Sequence changes in a minibinder against a YopX domain protein

The target was a YopX protein domain-containing protein from Bacteroidota.

Target sequence: MKTQSVWMSYDLGIKGDYPGLYKWLDTNEAKECGNSVTYFKYKFSSDVMTELINDLQENIEFKNGDRVYAIFKHKNNDGKISTVGKFIIGNRKASPWEGYAPIDEDILDQ

Starting binder sequence: DEDYYSYDLSEEDEEYVEKEFNKAMKKAGDDPEKQISAAFNIVLEARDSGMGDKKAFGFIIMLALDVMDEALEKLQ

Computed backbone of the complex, before any changes:
């Protein structure tokens, strides 16, 4: 059994499953760090990200628009350290106009 | 499309990113809980802006984790 220190931010809407989330956080001995940020040491077998995603989805009823973002340090097999940042639930908030400006728009502004 | 970020920046880029990170952190002062939330919020705002420079984003995460880990020790 391996352990990963994880920092996690959650942004559930008004109808979010806060009771499910809070129960999960309590079960995992998470520390409340203010402003919907929490820290915990997650125990996993093989792949922390896959297991964390499945665990959260199995225990919490997420709604459209809910977002959960996790960050931590990862040491690869070569001993190099990288940082990890991933939406476990949801996606980044893109501006509503993003993707409407083609690559050529900067050229066309000339 | 990796969730894993190298943060091998040039020294010039590291100085720029760290300067901007520290400027954004000033509002948290010495309060460990405010430091934690401010640092994480910088990461989220960078991700939401569509951070194009993945190495800069990876370095921002590293800076945030360092601040948050240190602040957590003060909450003990």
């Amino acid at each position: 059994m391996k352990t990963q220190s994880v920092w996690m931010s959650y942004d559930l809407g008004i109808k979010g499953d806060y009771p499910g989330l809070y129960k999960w956080l309590d079960t995992n001995e998470a520390k409340e760090c203010g402003n919907s940020v929490t820290y915990f040491k997650y125990k996993f077998s093989s792949d922390v990200m896959t297991e964390l995603i499945n665990d959260l989805q199995e225990n919490i009823e997420f709604k459209n628009g809910d977002r959960v973002y996790a960050i931590f340090k990862h040491k690869n097999n070569d001993g190099k350290i990288s940082t990890v940042g991933k939406f476990i639930i949801g996606n980044r908030k893109a501006s509503p106009w993003e993707g409407y400006a083609p690559i050529d728009e900067d050229i066309l502004d000339q | 499309d990796e969730d894993y970020y190298s943060y091998d920046l040039s020294e010039e880029d590291e100085e720029y990113v760290e300067k901007e990170f520290n400027k954004a952190m000033k509002k948290a002062g010495d309060d460990p809980e405010k430091q934690i939330s401010a640092a994480f919020n910088i990461v989220l705002e960078a991700r939401d802006s569509g951070m194009g420079d993945k190495k800069a984003f990876g370095f921002i995460i590293m800076l945030a984790l360092d601040v948050m880990d240190e602040a957590l020790e003060k909450l003990q």

The structures described here, and the effect of every sequence change, were computed with a predictive model rather than measured.

The first variant, D3I/R47S, was predicted to be harmless, though no improvement. In the binder's N-terminal loop, Asp3 had formed a backbone hydrogen bond with target Gly85 and a salt bridge with Lys86. Ile3 held neither, and the neighboring Tyr4 and Tyr5 lost their contacts too. In helix 2, Ser47 hydrogen-bonded to target Tyr69 and removed a positive charge from beside target Arg92. That relief may have offset the looser loop. The starting design remained the template, the best design so far and the basis for the next changes.

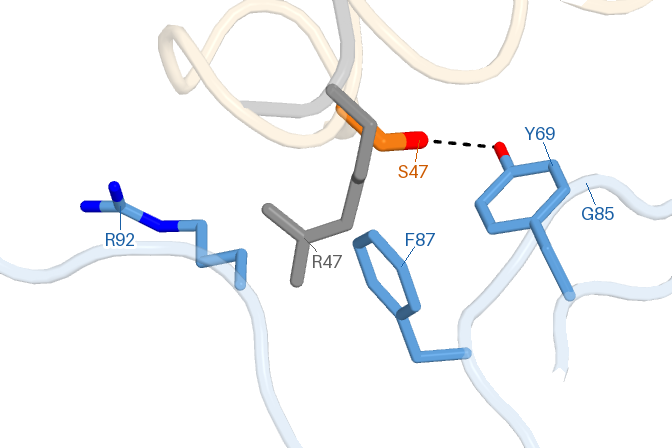
R47S with target Tyr69, Phe87 and Arg92, showing the old side chain in gray, the new one in orange and target residues in blue. Dashes in these pictures mark polar contacts in a single prediction; a bond that most other predictions lack is treated as absent in the text.

S37D/F40L/D48N/G50A was predicted to be very harmful and was not kept. The model could not place it reliably, so only the old contacts offer clues. Binder Phe40 had lain against a broad patch including target Trp7, Val37, Tyr69 and Ile71, which leucine would probably cover less well. Binder Ser37 had hydrogen-bonded to target Asn35, Asp48 had paired with target Arg67, and Gly50 had only grazed the target.

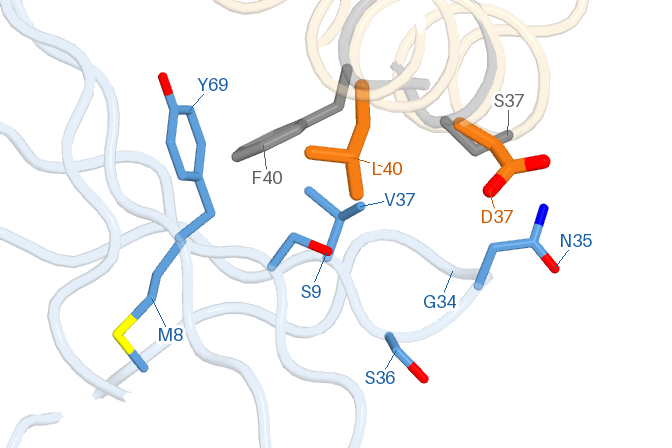
F40L and S37D laid onto the template's pose, with target Ser9, Asn35, Val37 and Tyr69.

The pair D3G/R47A was predicted to be helpful and became the template. Gly3 kept the backbone bond to target Gly85, while binder Glu2 took over the salt bridge to Lys86. Ala47 rested on target Tyr69 without bringing a like charge near Arg92, and binder Val43 and Leu44 gained packing on Tyr69 and Phe87, respectively. Those packing gains had also appeared in the first variant, so the advantage here may have come from shortening residue 47 while keeping the loop attached.

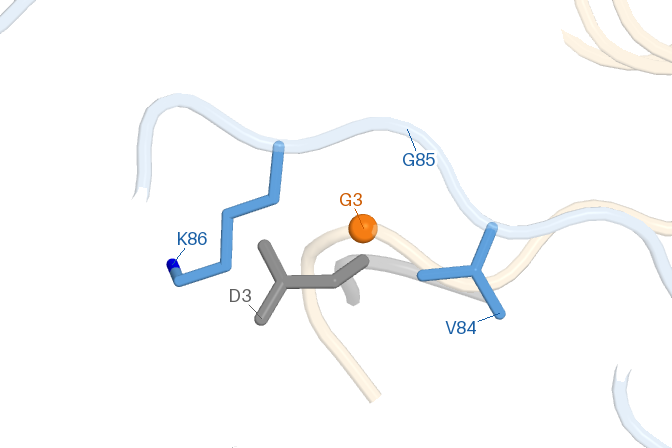
D3G with target Val84, Gly85 and Lys86.

Y7E/L65N was predicted to be harmful, and the template stood. Binder Tyr7 had lain along target Ile81, Ser82 and Thr83, whereas glutamate only brushed Lys80. In helix 3, Leu65 had packed against target Trp7, Ile71, Phe72 and Lys73. Asn65 still reached Ile71 and Lys73, and added Thr83, but a polar amide is probably a poor fit for this largely nonpolar spot.

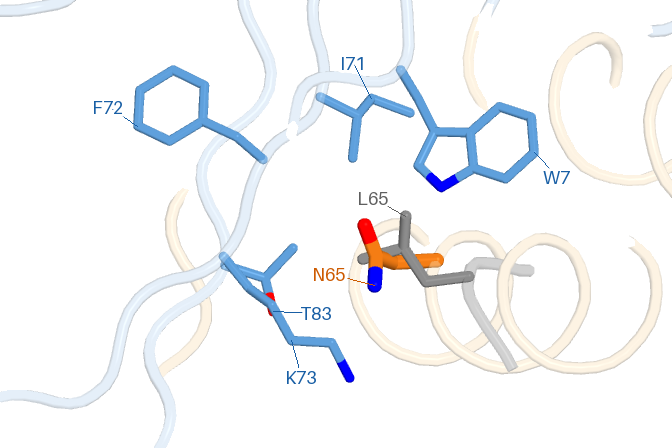
L65N with target Trp7, Ile71, Phe72, Lys73 and Thr83.

For E2D/Y4W/D48E/L65M the predicted harm was large, and it was dropped. The shorter Asp2 lost the salt bridge to target Lys86. Glu48 still paired with target Arg67 but gave up the hydrogen bonds and packing that Asp48 had made at Arg92 and Lys93, suggesting that length mattered as well as charge. Trp4 added target Ser82 to its contacts with His74 and Val84, and Met65 kept all of leucine's partners except Trp7. No single change could be blamed.

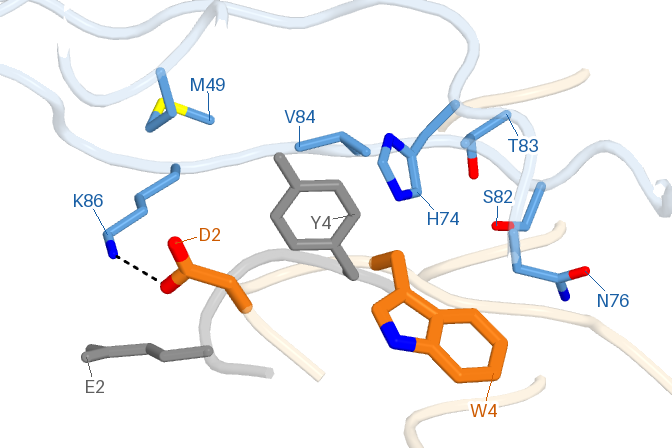
Y4W and E2D with target His74, Ser82, Val84 and Lys86.

Y5I/S37A/L44A/I61D, predicted to be severely harmful, was also discarded. No credible complex emerged. Binder Ile61 had sat against target Ile71, Thr83 and Val84, where burying an aspartate should be costly. The two alanines removed the hydroxyl near target Asn35 and the leucine that had covered Tyr69 and Phe87. Binder Tyr5 had bonded to target Thr83 through its backbone, so the effect of replacing its side chain was less clear.

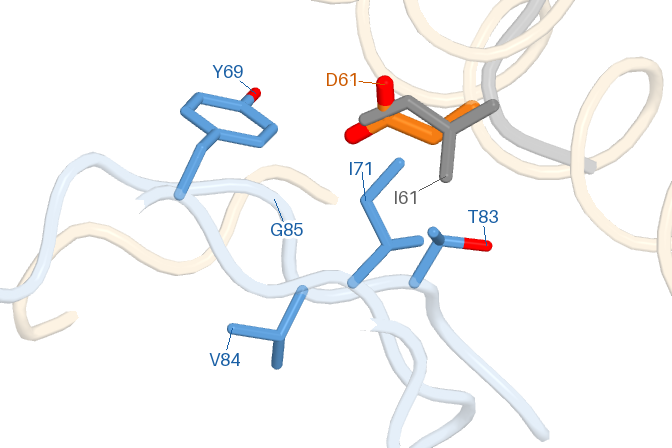
I61D with target Ile71, Thr83, Val84 and Gly85.

The combination E2A/E33M/F40K/M68R was predicted to be very harmful, leaving the template as it was. Its position on the target was uncertain. Binder Phe40 and Met68 had both packed on target Trp7 and Ile71, so two positive charges would have landed on the same hydrophobic surface, the likeliest problem. Ala2 also could not pair with target Lys86, and Met33 replaced a glutamate that had touched target Cys33.

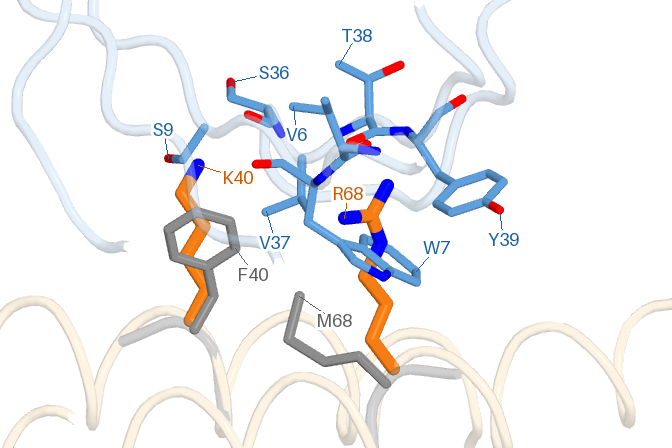
F40K and M68R laid onto the template's pose, with target Trp7, Ser9, Val37 and Tyr39.

F57M/G58L was predicted to be strongly harmful and was set aside. Binder residue 57 made only glancing contact with target Tyr69 before and after. Gly58, however, had come close enough to target Thr83 to hydrogen-bond through its backbone. Leu58 packed on that threonine instead, and binder Glu2, Gly3 and Tyr4 lost their holds on target Lys86, Gly85 and His74. A bulky side chain here plausibly crowded the loop away from the target.

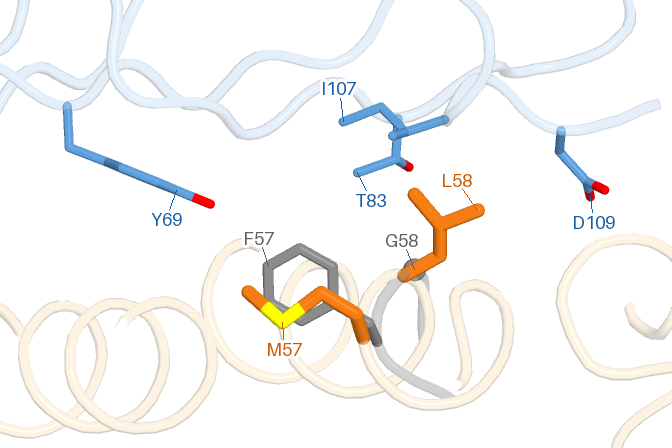
G58L and F57M with target Tyr69 and Thr83.

With G3F/L65V the prediction was harmful, so neither change was kept. Phe3 gained packing on target Val84 but lost the backbone bond to Gly85. Val65 reached only target Lys73, leaving Trp7, Ile71 and Phe72 behind. Valine is nonpolar like leucine, but with one carbon fewer it was apparently too short to span this site.

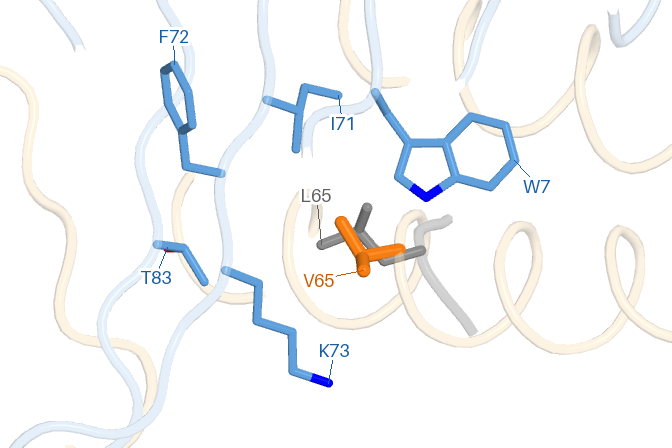
L65V with target Trp7, Ile71, Phe72 and Lys73.

Y4K/L65A was predicted to do substantial harm and went no further. The ring of binder Tyr4 had rested on target His74 and Val84, while lysine merely skimmed Thr83 and Val84. Ala65, like valine, retained only target Lys73, and binder Tyr7 lost touch with Ser82. The loop and helix 3 thus lost packing together, which may explain the size of the effect.

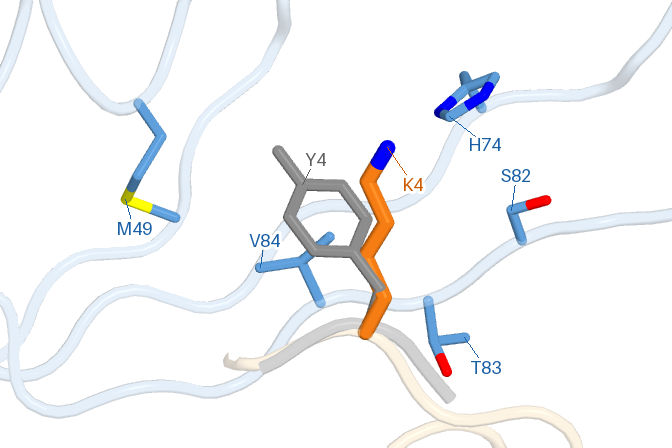
Y4K with target His74, Thr83 and Val84.

G50Y/L65E/M68F/L72F was likewise predicted to be very harmful and was not adopted. The model found no dependable arrangement for it. Glu65 would have put a charge beside target Ile71 and Phe72. Binder Met68 and Leu72 had both packed on target Trp7, and two rigid rings may have been hard to fit there. Tyr50 added bulk where glycine had scarcely reached target Arg92.

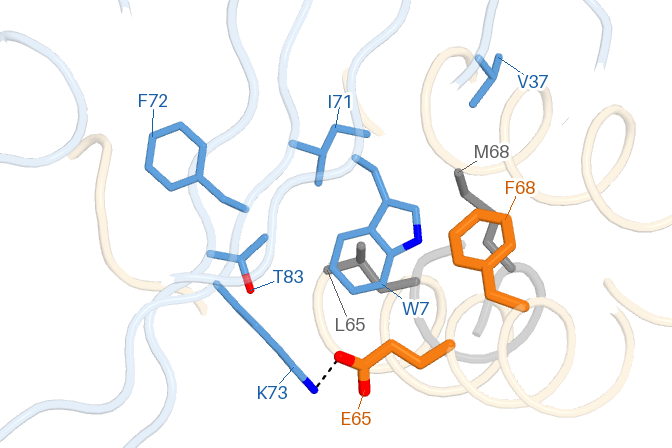
L65E and M68F with target Trp7, Ile71, Phe72 and Lys73.

Y7E/D48S was predicted to be markedly harmful, and the template was retained. Glu7 made no stable contact, and binder Tyr4 and Tyr5 lost their links to target His74 and Thr83. Ser48 stayed near target Arg67, Arg92 and Lys93 but had neither the salt bridge nor the hydrogen bonds of aspartate. This variant fared worse than Y7E/L65N, consistent with that basic patch needing an acidic partner.

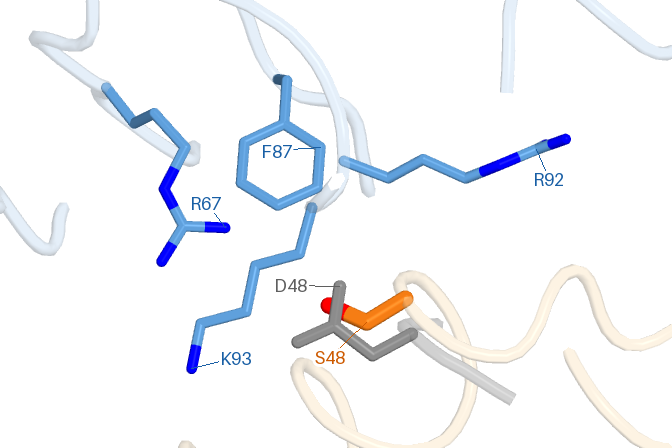
D48S with target Arg67, Phe87, Arg92 and Lys93.

The changes G3D/Y5E/M62S/L65A were predicted to be highly harmful and were abandoned. Asp3 and Glu5 lost the backbone bonds to target Gly85 and Thr83, and binder Glu2 and Tyr4 came away as well. Ser62 hardly reached target Thr83, on which methionine had packed, and Ala65 only grazed Ile71 and Thr83. Asp3 had been well attached in the starting design, so it was unlikely to be the sole cause of the loop's release.

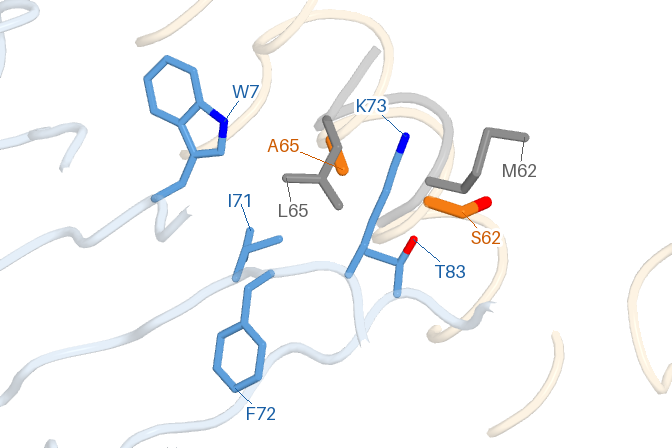
L65A and M62S with target Ile71, Lys73 and Thr83.

F40A/L72I was predicted to be very harmful and was rejected. Of the broad patch under binder Phe40, alanine kept only a faint contact with target Val37, and binder Ile61 also lost target Ile71. Ile72 stayed on target Trp7 while trading Tyr39 for Lys31. The gap left by the phenyl ring seemed the more likely cause, although the two changes were not tested separately.

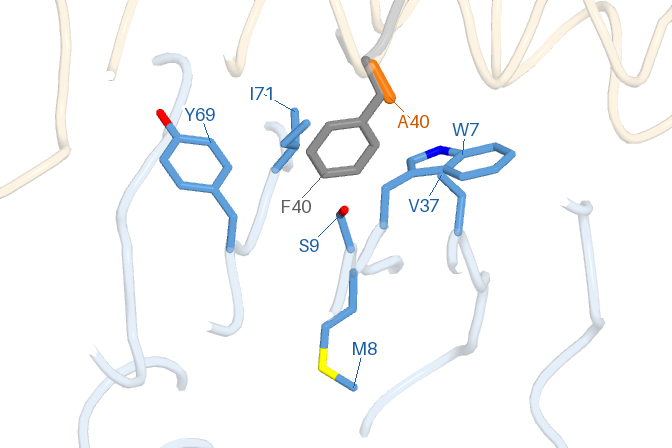
F40A with target Trp7, Met8, Ser9, Val37, Tyr69 and Ile71.

For A47L/I61L, too, the model predicted great harm, and the template was unchanged. Leu47 packed on target Phe87 as well as Tyr69, but binder Leu44 lost Phe87 and Asp48 lost its backbone bond to Arg92. Leu61 kept target Ile71 and Thr83 and exchanged Val84 for Gly85. The larger residue at 47 may have displaced its neighbors, but these modest shifts did not fully explain so large an effect.

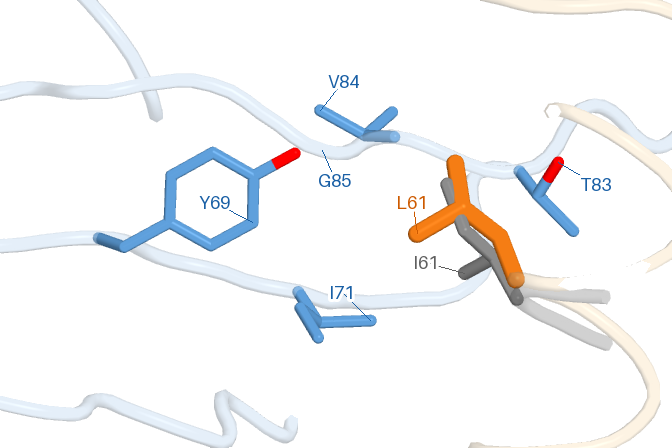
I61L with target Ile71, Thr83, Val84 and Gly85.

S6D/E33R/M62L/L65I was predicted to be helpful and became the template. Where serine had made no lasting contact, Asp6 formed a salt bridge with target Lys80, and the adjacent binder Tyr7 gained a hydrogen bond to the backbone of Ile81. Arg33 replaced simple packing on target Cys33 with a hydrogen bond to its backbone. Leu62 reached target Lys73 as well as Thr83. Ile65 kept Ile71, Phe72 and Lys73 but not Trp7, so that contact appeared dispensable at this position. The new polar links plausibly helped, but the credit belonged to the four changes together.

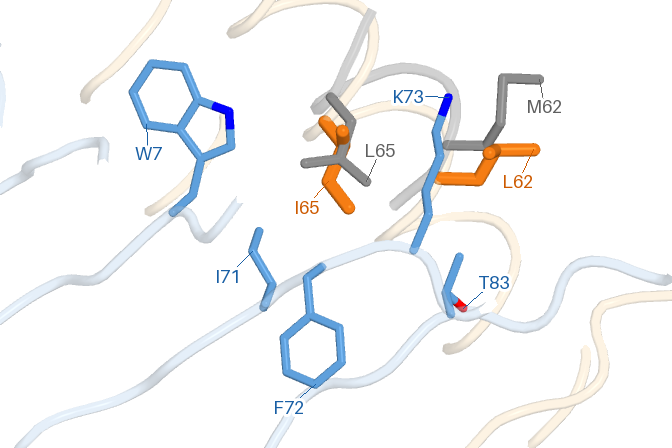
L65I and M62L with target Trp7, Ile71, Phe72, Lys73 and Thr83.

The best design overall carried D3G/S6D/E33R/R47A/M62L/L65I. It was predicted to improve on the start, and its interface was modelled with confidence.

Final binder sequence: DEGYYDYDLSEEDEEYVEKEFNKAMKKAGDDPRKQISAAFNIVLEAADSGMGDKKAFGFIILLAIDVMDEALEKLQ

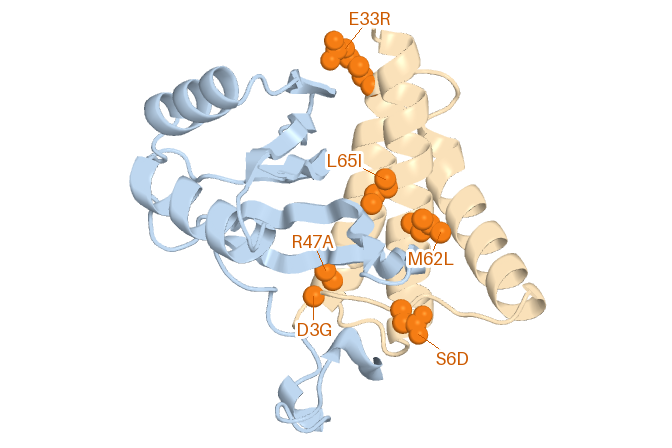
The whole final complex, with the target in pale blue, the binder in pale orange and side chains that differ from the start as orange spheres.

The predictions favored a binder that covered the target's hydrophobic face around Trp7, Val37, Tyr69 and Ile71 with well-fitted nonpolar side chains. On the binder, that meant phenylalanine at 40, isoleucine at 61 and leucine or isoleucine at 65, supported by Ile36, Leu44, Met68 and Leu72. Variants that put charged or much smaller residues at 40, 61 or 65 all fared poorly, although each carried other changes too.

They also favored an N-terminal loop lying along target residues 80 to 86, with backbone bonds from binder Gly3 and Tyr5 and aromatic packing from Tyr4 and Tyr7. Around the edges, the best design paired acids with the target's basic residues: Glu2 with Lys86, Asp6 with Lys80, Asp48 with Arg67 and Asp66 with Lys73. Binder Ser37 and Arg33 supplied hydrogen bonds at target Asn35 and Cys33. The things to avoid, on these predictions, were bulk at binder position 58, a large or positive residue at 47, replacement of Asp48 even by glutamate, and changes that pulled the loop off the target.